Antibody design against a halobacterial DUF952 protein

The chemical problem at this site was charge. The target, a DUF952 domain-containing protein from Halobacteria (possibly a single domain of it), presented a surface crowded with aspartate and glutamate. An antibody Fv had to pull these carboxylates away from water and offer them partners, with little hydrophobic surface to help. All structures and binding effects described here were predicted by computer, and none was measured in a laboratory.

Target sequence: MAYIAHILAPADWETFEQTEEYRPASLDEQGFVHCSKLGQIVVVADVAHAHRDEWVLLLLDESRLEAPVRYETNEDGGSSFPHVYGPLTLDAVVDSFDFERDQTGFRLPEGLLNYESVR

Starting Fv: VH: EVQLVESGGGLVKPGGSLRLSCAASGFTFDDYRMSWVRQTPEKRLEWVATIRPKTGTTYFPDSVQGRFTISRDNAKNSLYLQMNSLRAEDTAVYYCAREQRTRFLPGMDSWGQGTTVTVSS VL: DIVMTQTPLSLSVTPGQPASISCKSSQSLLVGKRLNRLNWYLQKPGQSPQLLIYLASNRFSGVPDRFSGSGSGTDFTLKISRVEAEDVGVYYCLQGYKYPLTFGGGTKVEIK

Modelled complex:
């Protein structure tokens, strides 16, 4: 069982909870939702999410996603990132966390430590 | 073990001010929203304020908006409530509470023992 | 603001008998198809409130299985299958749907 993560604005999470489906702009523009492995969360947040201080972090069970997941690399052939080729569905969300930046940057929430890798 | 210990309650005249403190231990303080909840003499529970873990964004009901300020010092694991322009209806036991934000949204999962504020002529 | 109405205001229960407490909200607490943002708390005499039930039906850690929560939308119920002496106190519901957070007025449970 593999867990992957997604970072989104609080308002988008509110909408996702109500509609049970999440369709970010990247899905229309690039064909997939950007996700990360658990070890990639902080780096991704510091690079791509530092323009705001308040986010929501979602923990997803990859096996519960309806859309295909592909692990794809950037142009330089570095680490692969999970890309979800379709909307996220609420039944794949295992947990959600306040995810906030302070002067030292982002840090993983304490509650994430309750989740073990099964593989 | 989560521990929350409030202090700073007392007797104050209408229009006065008080500052409440809450010392937290047993958890990663800056991962949680923190709240103040008060219990009136009639035993009603009223939410009073919430502050976000790191950004310090705050939330208040209309009854205290503009009169109360919530703050936190994450280096000291401490939560504060500054109460100004106090009124008789502010008389209550004030509880510090940790607000759970994982997969169940706003609710207090740990409470202190409370500190009593009495506003009386 | 979401108004939370609890009934009854008090209960006197013979030990070992069931008890049932109602909480009604002025608007739906349901998020999506199944997440009801309703919590139940017990305040025992001389103590601070403690969490019993979250998301309408889930028992918090350490809560005995004689406590159960049910309901959806605007109507919620807390049941105690067999009331024990340690269950005496005031029970409150709380909506966690949106700020301002609001509590029900409380239900006092006593042993007769």

Residues are numbered sequentially along each chain, not by an antibody numbering scheme. A script chose the edits. Each variant was built on and compared with the current lead, initially the starting Fv.

Variant 1. Heavy-chain R52Y was paired with light-chain G32K. R52 had lain against target E54 and E100, forming salt bridges with both, while G32 had made a backbone-to-backbone hydrogen bond with target E17. The modelled interaction got much weaker, and the edits were dropped. No reliable pose emerged, so new contacts could not be read. Tyrosine cannot replace arginine's charge, and lysine may have crowded a close backbone approach, but either edit could have been responsible.

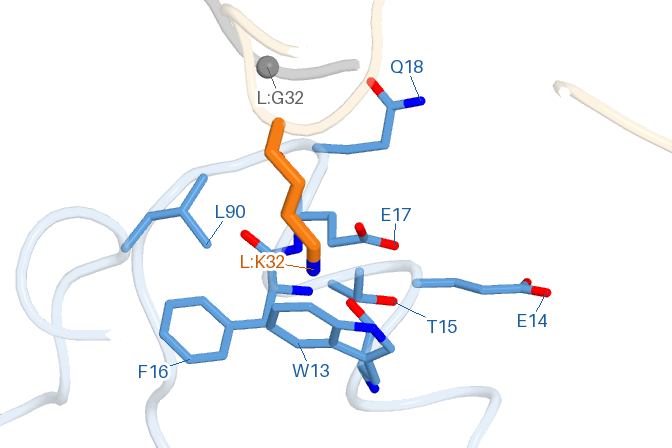
Light-chain G32K overlaid on the earlier pose near target E17 and Q18, with the old side chain gray, the new one orange and target residues blue. The close-ups each come from a single predicted structure, whose polar contacts are dashed; the text counts only contacts that most of the models share.

Variant 2. Heavy-chain T102V/light-chain R34P changed two lightly engaged residues. T102 had grazed target D95, S96 and F97, and R34 had just reached target E20 and D91. By the model, this variant was far less likely to bind, and the current lead stood. Its placement was uncertain, and the faint original contacts do not explain the loss. Valine removed a hydroxyl, while proline removed a charge and may have distorted CDR-L1.

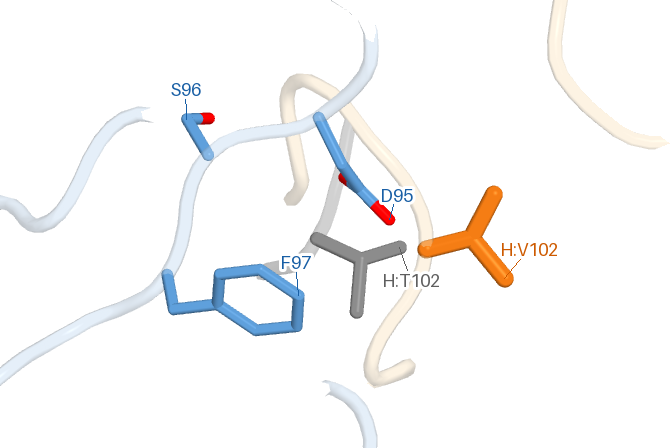
Heavy-chain T102V beside target D95, S96 and F97.

Variant 3. Heavy-chain T57Q came with light-chain R34S/Y97F. T57 had hydrogen-bonded to target E54 and Y97 to target Q18, while R34 had skimmed target E20 and D91. The modelled interaction weakened sharply, and nothing was kept. The model could not settle on a complex. Phenylalanine lacks the hydroxyl for the Q18 bond, serine lacks a charge, and glutamine has a longer reach than threonine, so several polar pairings may have suffered together.

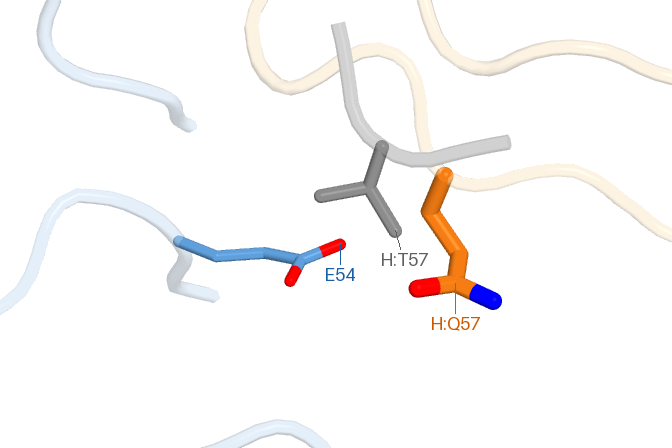
Heavy-chain T57Q beside target E54.

Variant 4. The edits were heavy-chain D31R/R33K and light-chain K33H. D31 had rested on target P109 and E110, bonding to the E110 backbone but sitting close to its like charge. R33 had formed a salt bridge with target D98, and K33 had leaned on target E20 and bonded to it through its own backbone. Binding became much less likely in the model, so the set was discarded. There was no dependable pose to inspect. Any relief of repulsion at heavy-chain 31 may have been outweighed by lysine's different geometry or histidine's mostly neutral ring.

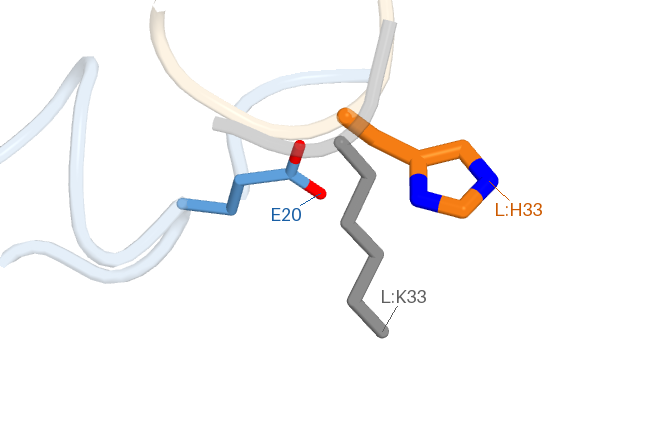
Light-chain K33H overlaid on the earlier pose beside target E20.

Variant 5. Heavy-chain Y32W/R33L/P53Y replaced a hydrogen bond to target E110, a salt bridge to target D98 and a contact with target E100, respectively. The result was a far weaker modelled interaction, leaving the current lead in place. No trustworthy arrangement was found. Leucine could not pair with D98, and the larger rings may have fitted poorly on this polar surface.

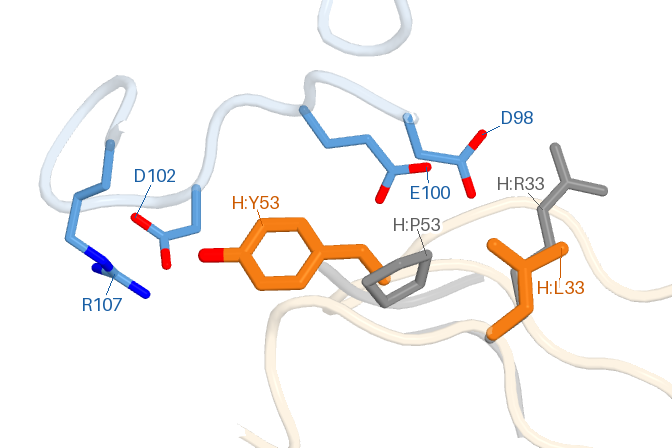
Heavy-chain P53Y and R33L overlaid on the earlier pose near target D98, E100, D102 and R107.

Variant 6. Heavy-chain D31Q/T102S was combined with light-chain A56V. D31 had bonded to the backbone of target E110 while facing its negative charge, T102 had brushed target D95 through F97, and A56 had made no lasting contact. The modelled interaction got stronger, and this variant became the current lead. Q31 still rested on target P109 and E110 and now bonded to the backbones of both target L108 and E110. S102 hydrogen-bonded to target D95, while V56 remained uninvolved. Elsewhere, heavy-chain R103 gained contact with target W13 and a salt bridge to target E17, light-chain G32 bonded to target Q18, and heavy-chain T28 lost its contacts with target E110. A neutral amide plausibly removed repulsion while preserving hydrogen bonding, although D31Q was never tested alone.

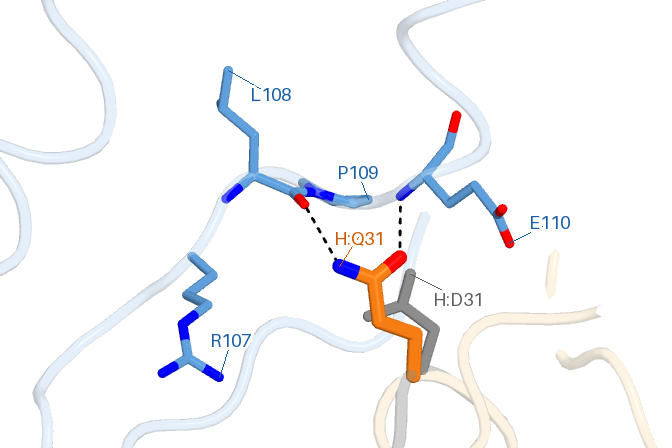
Heavy-chain D31Q beside target R107, L108, P109 and E110.

Variant 7. Heavy-chain Y32R altered a tyrosine that had hydrogen-bonded to target E110. The model rated it less likely to bind, and the tyrosine stayed. R32 found no steady partner. CDR-H3 contacts also shifted: heavy-chain R101 reached target G111, and heavy-chain R103 gained target F97 but lost target W13, E17 and L90. The tyrosine may have helped position the neighboring loop, and a positive charge near a glutamate did not guarantee a salt bridge.

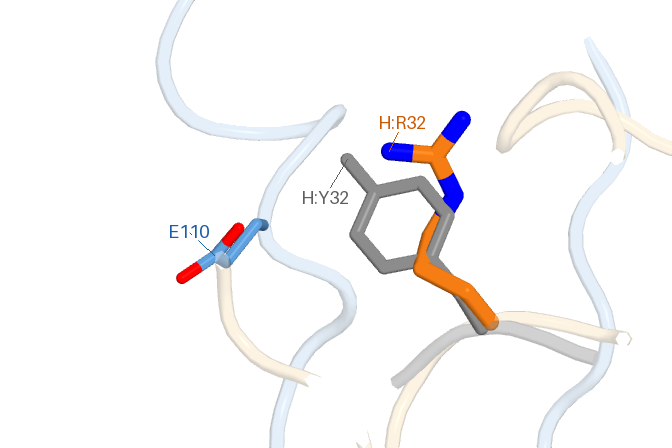
Heavy-chain Y32R near target E110.

Variant 8. Heavy-chain R33Y/R103T accompanied light-chain G32F. R33 had paired with target D98, and the G32 backbone had bonded to target Q18. R103 had lain against target W13 and L90, formed a salt bridge with target E17, and bonded through its backbone to target D95 and S96. The modelled interaction became far weaker, and the current lead was retained. The pose was unresolved. Losing both arginines probably left carboxylates unpaired, and phenylalanine may have been too bulky for the glycine's place.

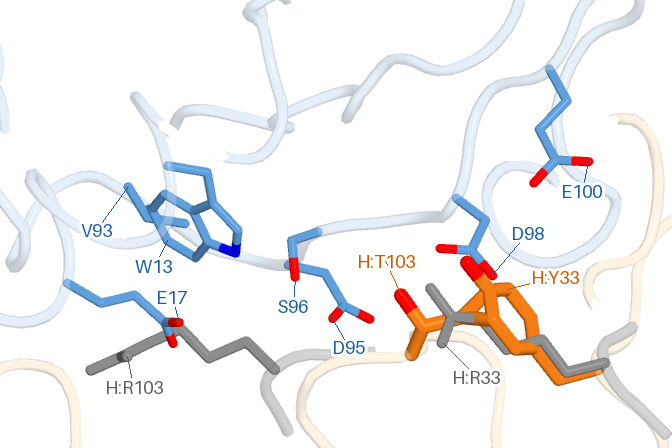
Heavy-chain R103T and R33Y overlaid on the earlier pose near target W13, E17, D95, S96 and D98.

Variant 9. Light-chain G32D/Y97F changed two residues that had hydrogen-bonded to target Q18. By the model, the pair was much less likely to bind, and neither edit was carried forward. No convincing complex formed. Aspartate would have brought negative charge near target E17 and E20 just as the tyrosine hydroxyl disappeared, and either could account for the loss.

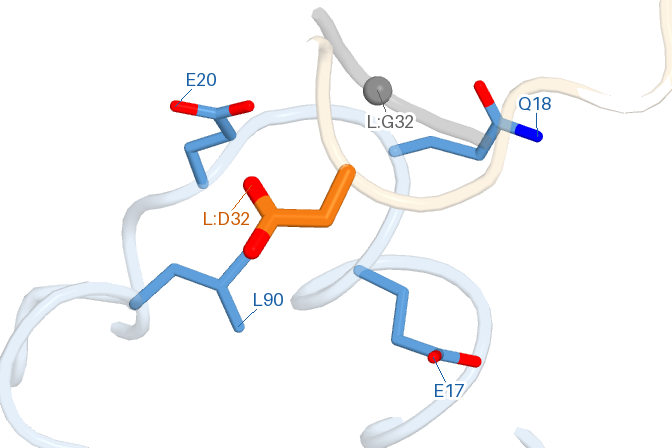
Light-chain G32D overlaid on the earlier pose near target E17, Q18, E20 and L90.

Variant 10. Heavy-chain T57S/R103E was joined by light-chain Y97F. T57 had bonded to target E54 and Y97 to target Q18, while R103 had spanned target W13, E17, L90, D95 and S96. A large weakening of the modelled interaction followed, so the edits were set aside. The prediction gave no firm pose. Reversing a charge beside target E17 and D95 was a likely cause, though the other edits may have contributed.

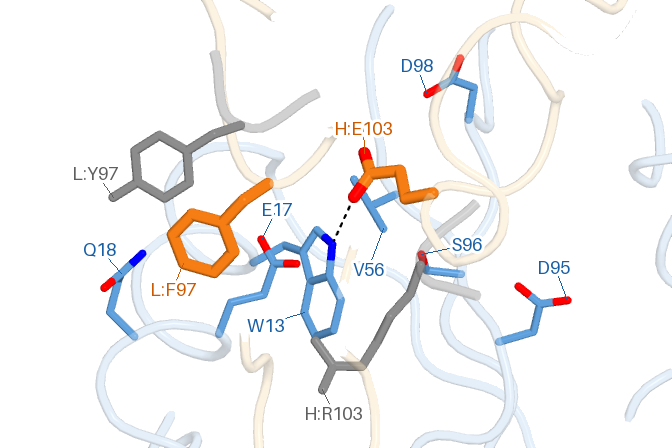
Heavy-chain R103E and light-chain Y97F near target W13, E17, Q18, D95 and D98.

Variant 11. Heavy-chain R101H/S102T replaced an arginine that had rested on target D98 and returned position 102, whose serine had bonded to target D95, to threonine. This variant was more likely to bind, by the model, and took over as the current lead. H101 only grazed D98, and T102 lightly touched target D95 through F97. These sparser contacts do not explain the gain, which may have come from loop shape. The serine's hydrogen bond was evidently dispensable here.

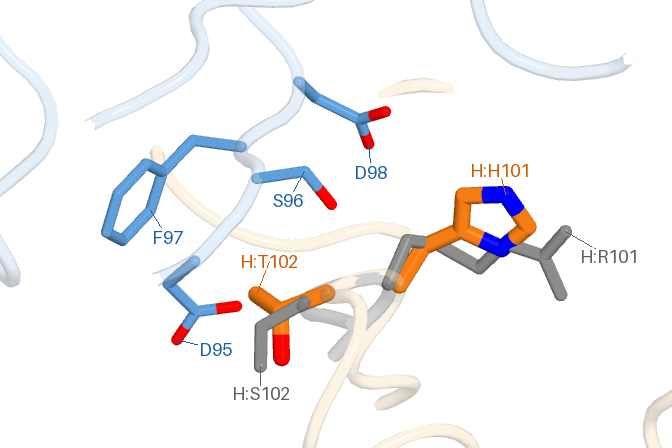
Heavy-chain S102T and R101H beside target D95, S96, F97 and D98.

Variant 12. Heavy-chain K54R changed a lysine that had lain against target E100 and D102, bonded to E100 through its backbone, and sat near the like charge of target R107. The modelled interaction strengthened, and the edit entered the current lead. R54 kept those contacts and added a salt bridge to target D102, hydrogen bonds to target T104 and the backbones of target E100 and G105, and packing against R107. Arginine's broad guanidinium group can donate hydrogen bonds in several directions, which probably outweighed the remaining repulsion.

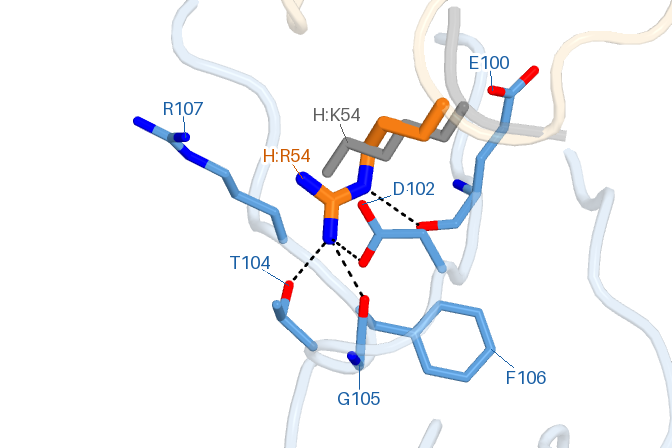
Heavy-chain K54R among target E100, D102, T104, G105 and R107.

Variant 13. Heavy-chain T57N/R103K altered the threonine bonded to target E54 and the arginine that had engaged target W13, E17, L90, D95 and S96. The model found binding far less likely, and both edits were rejected. N57 kept the bond to E54 and nestled against it. K103 bonded to target S96 and the backbone of target V93, but lost the other contacts, including the E17 salt bridge. This pointed to R103K as the likelier cause, suggesting that arginine's reach and flat shape mattered as well as its charge.

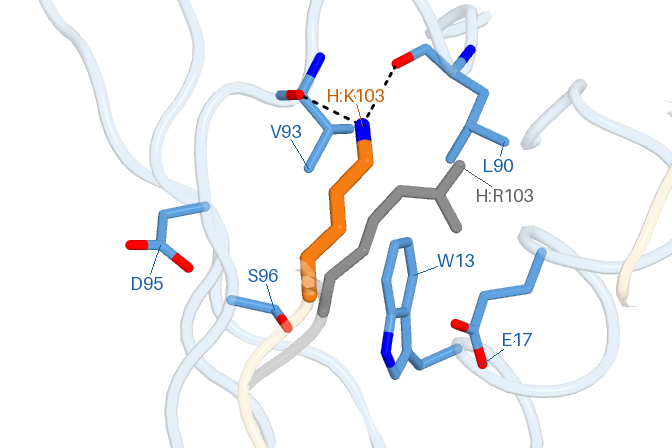
Heavy-chain R103K near target W13, E17, L90, V93, D95 and S96.

Variant 14. Heavy-chain T28Y/T57N was combined with light-chain G32L. In the current lead, these positions had hydrogen-bonded to target E110, E54 and Q18, respectively. The modelled interaction got much weaker, and the edits were not adopted. No credible pose was available. Tyrosine or leucine may have crowded a close approach, but their effects could not be separated from that of the asparagine.

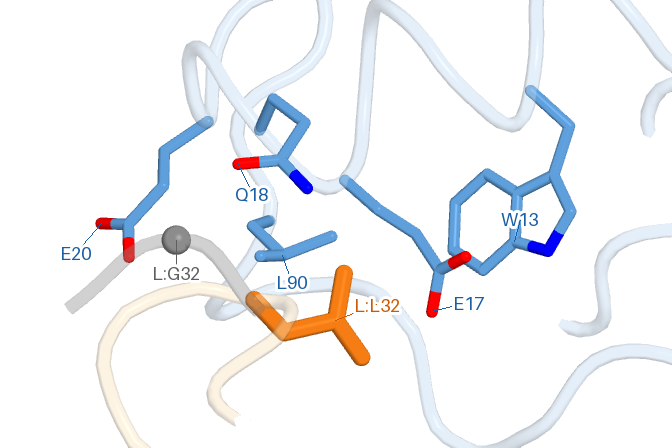
Light-chain G32L overlaid on the earlier pose near target W13, E17, Q18, E20 and L90.

The best design was variant 12, which differed from the start by heavy-chain D31Q/K54R/R101H and light-chain A56V. Its interface was confidently predicted, and by the model it was far more likely to bind than the starting Fv.

Final Fv: VH: EVQLVESGGGLVKPGGSLRLSCAASGFTFDQYRMSWVRQTPEKRLEWVATIRPRTGTTYFPDSVQGRFTISRDNAKNSLYLQMNSLRAEDTAVYYCAREQHTRFLPGMDSWGQGTTVTVSS VL: DIVMTQTPLSLSVTPGQPASISCKSSQSLLVGKRLNRLNWYLQKPGQSPQLLIYLVSNRFSGVPDRFSGSGSGTDFTLKISRVEAEDVGVYYCLQGYKYPLTFGGGTKVEIK

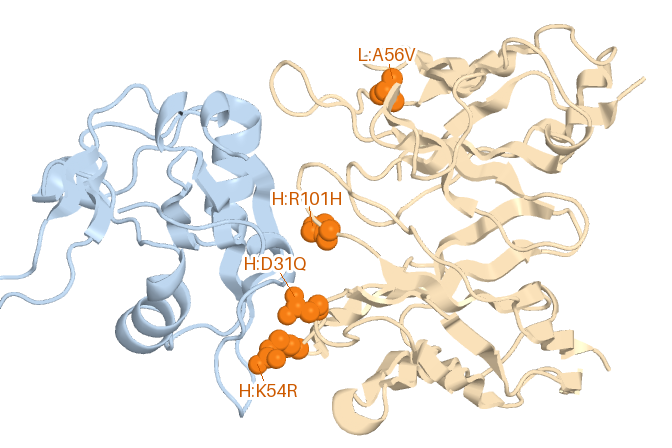
The final complex, with the target pale blue, the Fv pale orange and side chains that differ from the start as orange spheres.

Overall, the predictions favored arginines placed to meet particular target carboxylates: heavy-chain R33 at D98, R52 at E54, D98 and E100, R54 at D102, and R103 at E17 beside W13 and L90. Light-chain R34 and R37 added salt bridges to target D91 and E17. Of these arginines, only R54 was supported by an isolated edit. Around them, the favored design used neutral polar groups, with heavy-chain Q31 at the backbone of target L108 and E110, heavy-chain T55 and T57 at target E54, and light-chain Y97 at target Q18. Light-chain G32 kept the backbone close to target Q18.

The predictions argued against treating lysine as equivalent to arginine, or adding charge without a reachable partner, as in heavy-chain Y32R. They also disfavored new acids facing the target's carboxylates, any side chain tried at light-chain 32, and loss of the light-chain Y97 hydroxyl, although those changes were only tested alongside others.